The target is a transcriptional repressor from Psychrobacillus soli: MSMMLQDRMNEISQVVIKKGYKMTVQRKITVQIFLEHPNGHLSSKEVYFLAKVKYPDVGIATIYRNLDLLTKIHIIEKTNFGNRLSFFDLCNEK

The starting binder is a nanobody, numbered sequentially along its chain: QVQLVESGGGLVQPGRSLRLSCAASGYNINYAIVAWYRQAPGKQRELVASILRDGPAIYADSVKGRFTISRDNGKNTVYLQMNSLKPEDTAVYYCNVVAYDYWGQGTQVTVSS

Predicted starting complex, target first:
Amino acid sequence: MSMMLQDRMNEISQVVIKKGYKMTVQRKITVQIFLEHPNGHLSSKEVYFLAKVKYPDVGIATIYRNLDLLTKIHIIEKTNFGNRLSFFDLCNEK
Amino acid sequence: QVQLVESGGGLVQPGRSLRLSCAASGYNINYAIVAWYRQAPGKQRELVASILRDGPAIYADSVKGRFTISRDNGKNTVYLQMNSLKPEDTAVYYCNVVAYDYWGQGTQVTVSS
């Protein structure tokens, strides 16, 4: 992971901790997926697929809970796209 | 309404090549994450290769250097070029559109003397 991406990971980790949550390995994996795919627009299943490629033991329920949490605290943004499909993008300072 | 149709399987001798196709209709897969899986009798389905939206392809260790995944933007089709085939590559091969979890019916590849 590049030095710029590591700085972003550290910044996001501090936001998670400040909101009262632990920055678990599974949450780091989830954030890393978005940092490595800056064009974003990833579905829940795509995030799980990419995470499982890197970390085969990751559980689907954990990824989905982390997506919900990261959305709730505004690290990522959720866009609903008809009938049970949602896409997620990293919230940037814009 | 979305259909994925795998084709290009068959019976071949070890060392030979096959090219699998995954043709989609009702969905534009040109920028989708598409994966090829395979399942041999009595075994768990395993990831073989995937082609990312904007990134590099991903390959299982057992096929690296022998298999190549690609896409044809004009034909809404993803390919798996399989070179230097071995008996352990014998399986039904499935393509999968990851975002929607769409699957094809599979195409049989048999590598035998």

All structures and outcomes here are computed predictions, untested by experiment.

Does S50D make this nanobody a better predicted binder? No, a far worse one, so the starting design remains the incumbent. S50 in CDR2 lies against target F49, and the mutant cannot be placed reliably on the target. Burying a charge against an aromatic ring is probably costly.

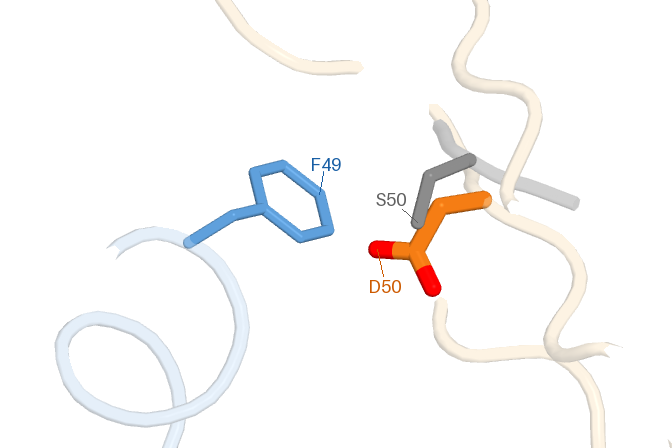
S50D beside target F49, with the old side chain gray, the new one orange and target residues blue. In every panel, a dashed line is a polar contact in that particular model; the text goes by what most predictions agree on, which may be fewer bonds.

Does L52A make the modelled association less stable? No, it becomes more stable, and this mutant is the new incumbent. In CDR2, L52 rests on target L50, whereas alanine only grazes target H37. Binder R53 loses its salt bridge to target E46 and binder D101 leaves target K45, but binder R53 and D54 now lean on target N39 and H37, respectively. The smaller side chain may let CDR2 settle against that target loop.

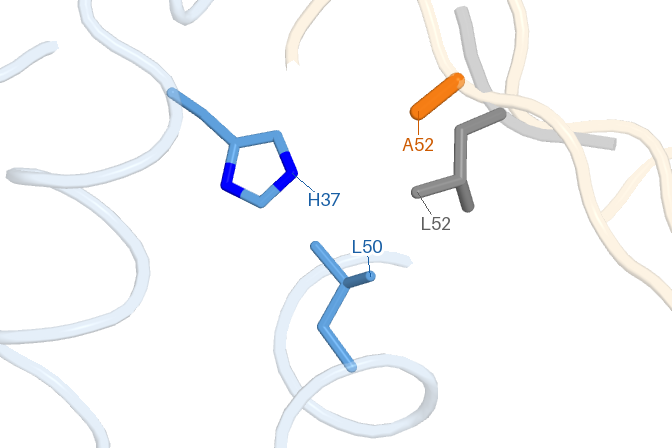
L52A with target H37 and L50.

If I33G were made, would you expect a stronger or weaker binder? Much weaker, by prediction. I33 in CDR1 contacts target E46, F49 and L50, and its backbone hydrogen-bonds to E46. With glycine, no dependable complex emerges, probably because the hydrophobic side chain is gone and the backbone is floppier.

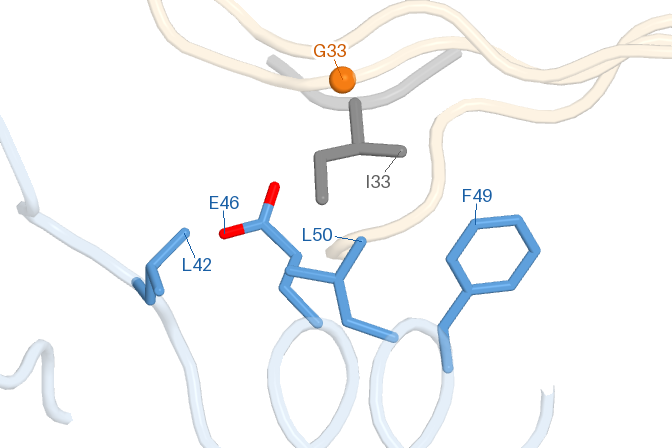
I33G laid onto the incumbent's pose, with target L42, E46, F49 and L50.

In the model, does S50L tighten or loosen the complex? It loosens it greatly, leaving the binder's placement uncertain. Leucine should suit target F49 chemically, yet it fares badly, as aspartate does. Both are larger than serine, which suggests that this CDR2 position has little room.

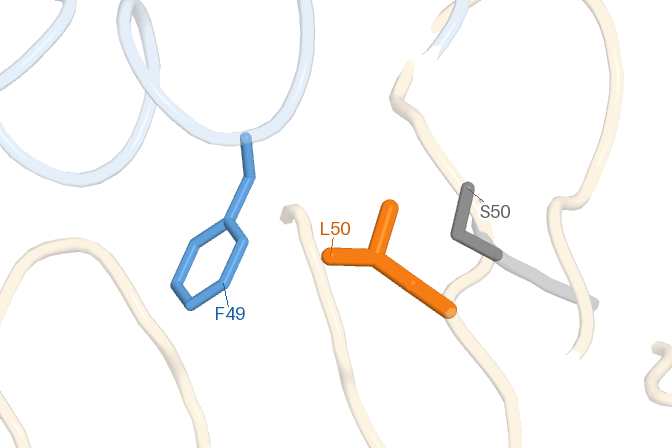
S50L with target F49.

Does A32F give a better predicted binder? Yes, and the mutant becomes the incumbent. A32 in CDR1 only brushes target E46, while phenylalanine reaches target F87, although binder R53 no longer leans on target N39. The meeting of aromatic rings may explain the gain.

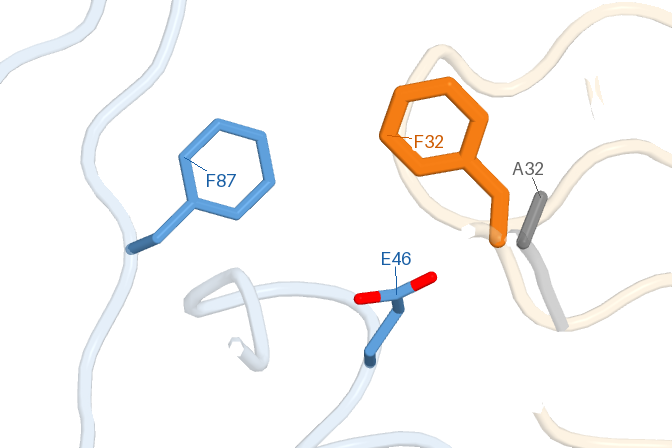
A32F with target E46 and F87.

Does I33D make the computed association less stable? Yes, far less, with no trustworthy binding arrangement. Aspartate puts a negative charge where isoleucine meets target F49, L50 and the acidic E46. Together with the glycine mutant, this suggests that the CDR1 site needs hydrophobic bulk.

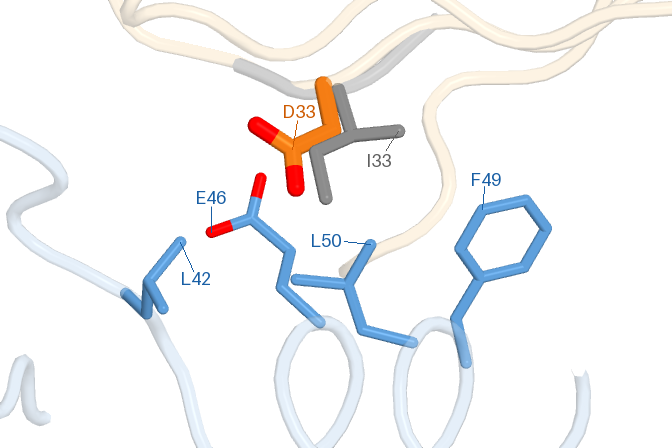
I33D laid onto the incumbent's pose, with target L42, E46, F49 and L50.

Would you expect D54N to give a stronger or weaker binder? Stronger, in the prediction, and it takes over as the incumbent. D54 in CDR2 touches target H37 and N39 and hydrogen-bonds to the N39 backbone. Asparagine instead lies against target P38 and bonds to its backbone. Unlike aspartate, a neutral amide can donate a hydrogen bond to a backbone carbonyl, which may suit this loop.

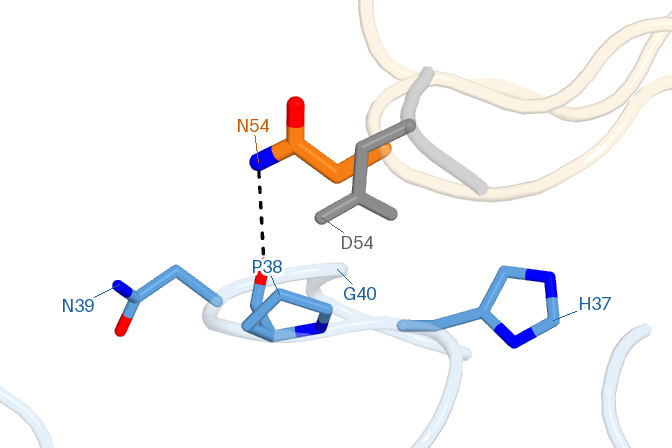
D54N with target H37, P38, N39 and G40.

Does A99Q tighten or loosen the modelled complex? It loosens it sharply. A99 in CDR3 sits against target E46, and with glutamine the model finds no convincing fit. The longer side chain probably crowds a spot that accommodates a methyl group.

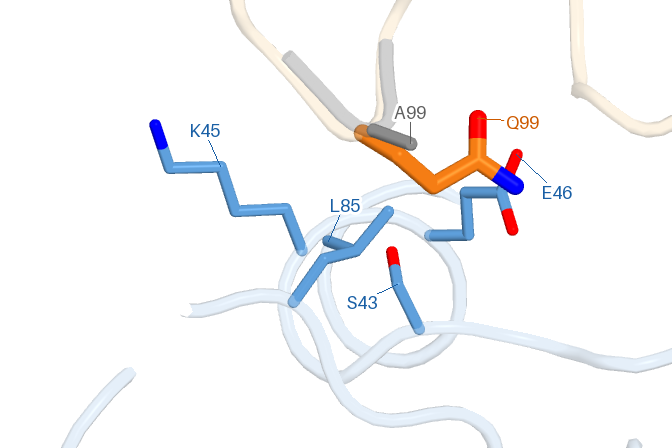
A99Q laid onto the incumbent's pose, with target S43, K45, E46 and L85.

Is the binder predicted to be better with Y31P? No, it is worse. Y31 in CDR1 skims target G40, while proline makes no consistent contact, and binder R53 loses a hydrogen bond to the target N39 backbone. Since tyrosine contributes little direct contact, proline may act by reshaping CDR1 and disturbing neighboring CDR2.

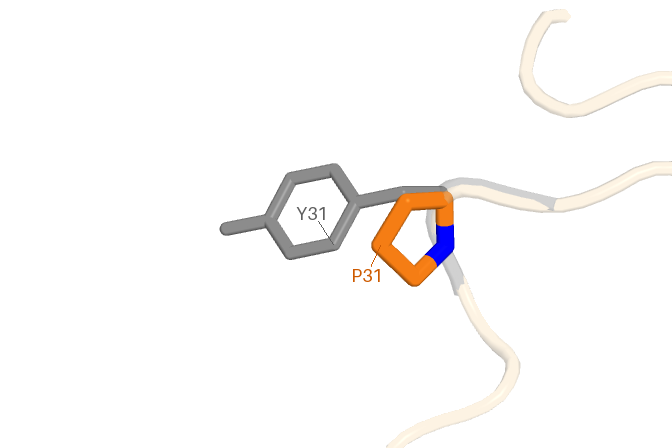
Y31P, with no target residue close enough to be drawn.

Does Y100Q make the predicted association less stable? No, stability is about the same, and the incumbent stays. Y100 in CDR3 rests on target L85, which glutamine only grazes, while binder N54 gains a hydrogen bond to the target N39 backbone. The aromatic ring appears dispensable.

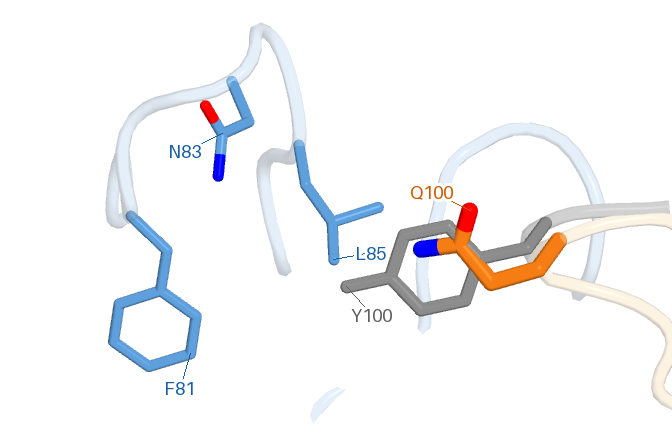
Y100Q with target F81, N83 and L85.

If Y100E were made, would you expect a stronger or weaker binder? Neither: the prediction is comparable, so tyrosine is kept. Glutamate still lies against target L85, and binder R53 gains a hydrogen bond to target H41. This CDR3 position may be exposed enough for a charged tip to stay in water.

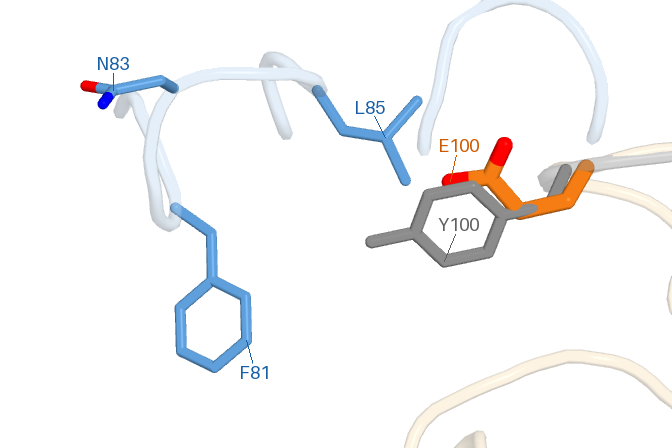
Y100E with target F81, N83 and L85.

In the model, does F32K tighten or loosen the complex? It loosens it greatly. In the current incumbent, F32 in CDR1 makes only glancing contact with target E46 and L85, and its earlier contact with target F87 is not evident. Lysine just brushes E46. So small a change in contacts does not explain the loss, though phenylalanine outperforming both alanine and lysine suggests a preference for a large nonpolar group.

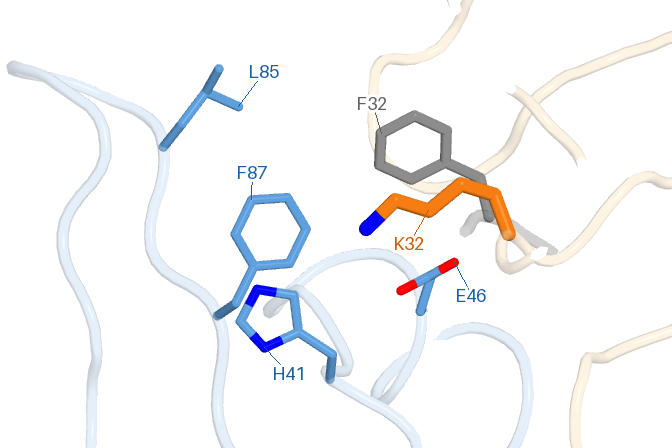
F32K with target H41, E46, L85 and F87.

Does A52L make a better predicted binder? No, a worse one. The restored CDR2 leucine adds only a light touch on target L50 to alanine's brush with target H37, and binder N54 loses its hydrogen bond to the target P38 backbone. This supports the idea that a small residue here lets CDR2 approach the target loop.

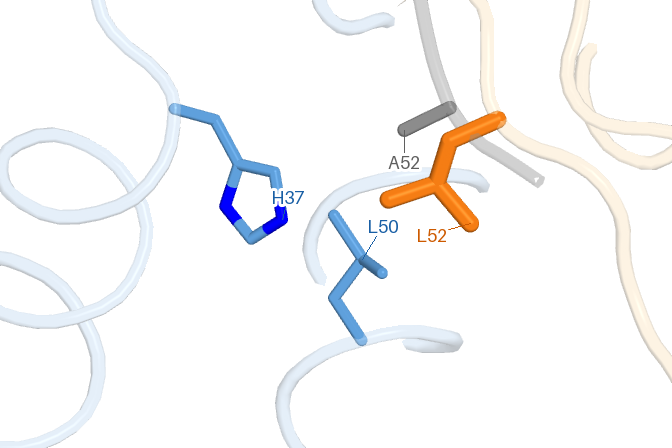
A52L with target H37 and L50.

Does A99W make the modelled association less stable? Yes, much less. In place of alanine's contact with target E46, tryptophan spreads over target S43, L85 and F87, and binder Y100 loses its hold on L85. Despite the new contacts, the bulky ring probably pushes CDR3 out of its snug position.

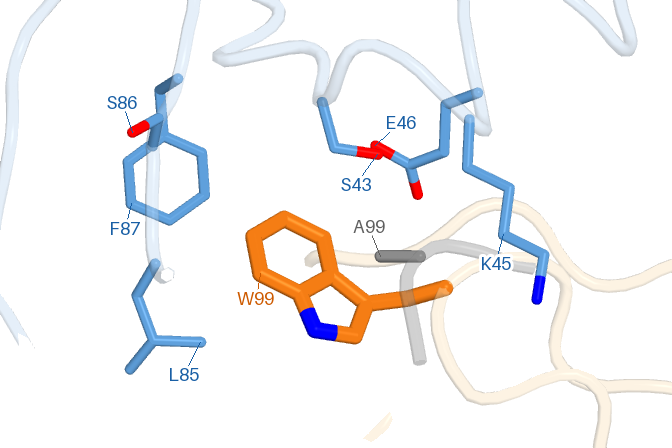
A99W with target S43, K45, E46, L85, S86 and F87.

With A99P, would you expect a stronger or weaker binder? Far weaker, according to the model, which cannot settle on a complex. Proline is compact, but its ring adds bulk where alanine meets target E46 and also constrains the CDR3 backbone. Glutamine, tryptophan and proline all fare badly, pointing to a tight fit around alanine.

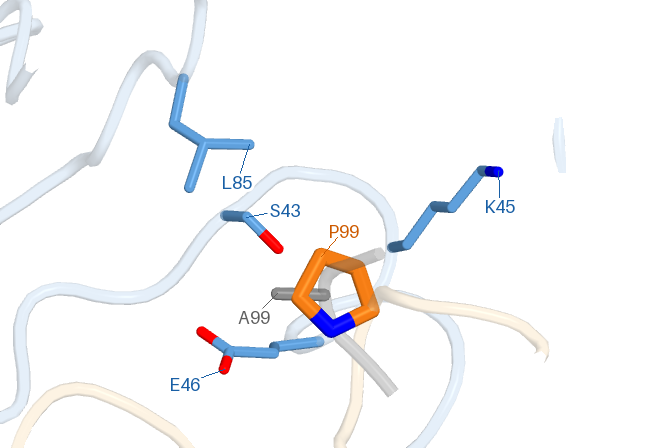
A99P laid out with target S43, K45, E46 and L85.

Does V98Y tighten or loosen the computed complex? It loosens it severely, and no reliable placement remains. V98 in CDR3 nestles against target E46 and F49, where tyrosine is probably too large to fit.

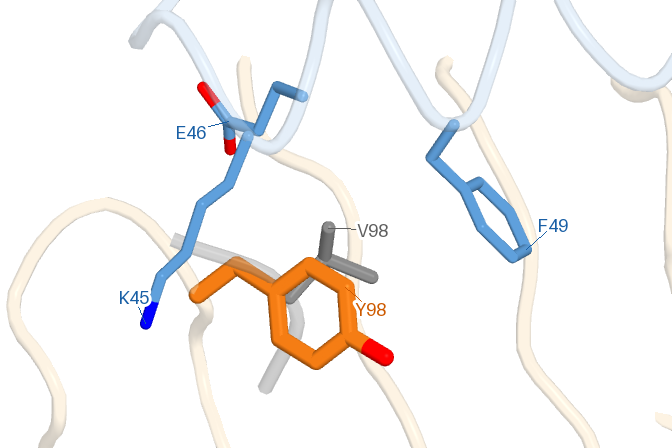
V98Y with target K45, E46 and F49.

The best design overall carries A32F/L52A/D54N and is predicted to bind far better than the start, with a confidently modelled interface: QVQLVESGGGLVQPGRSLRLSCAASGYNINYFIVAWYRQAPGKQRELVASIARNGPAIYADSVKGRFTISRDNGKNTVYLQMNSLKPEDTAVYYCNVVAYDYWGQGTQVTVSS

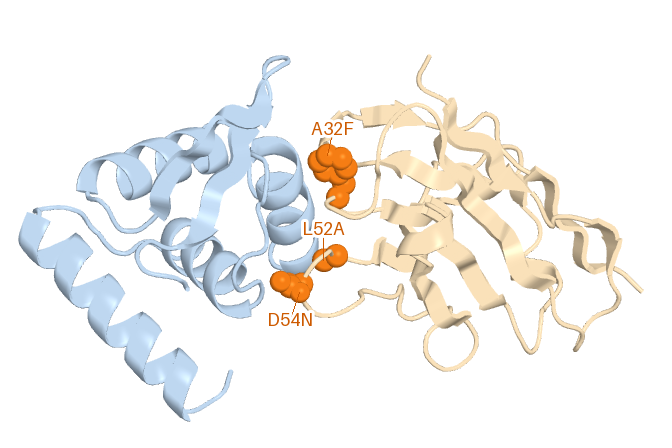
The whole final complex, with the target pale blue, the binder pale orange and the side chains that differ from the start as orange spheres.

The predictions favor a close-fitting, mostly nonpolar surface against the target helix bearing E46, F49, L50 and V53. Binder I33 is central, supplying hydrophobic bulk and a backbone hydrogen bond, while S50, V98 and A99 appear to need compact side chains. Binder A35 and framework L47 also meet target F49, and binder I58 meets target V53, though these positions are untested.

Near the target's H37–N39 loop, the model prefers alanine at binder position 52 and asparagine at 54, with binder N54 and R53 hydrogen-bonding to the backbones of target P38 and N39, respectively. It favors phenylalanine at binder position 32, for reasons the contacts leave unclear, and accepts tyrosine, glutamine or glutamate at 100, beside target L85. On the binder, the predictions argue against aspartate at 33 or 50, glycine at 33, lysine at 32, proline at 31 or 99, and extra bulk at 50, 52, 98 or 99.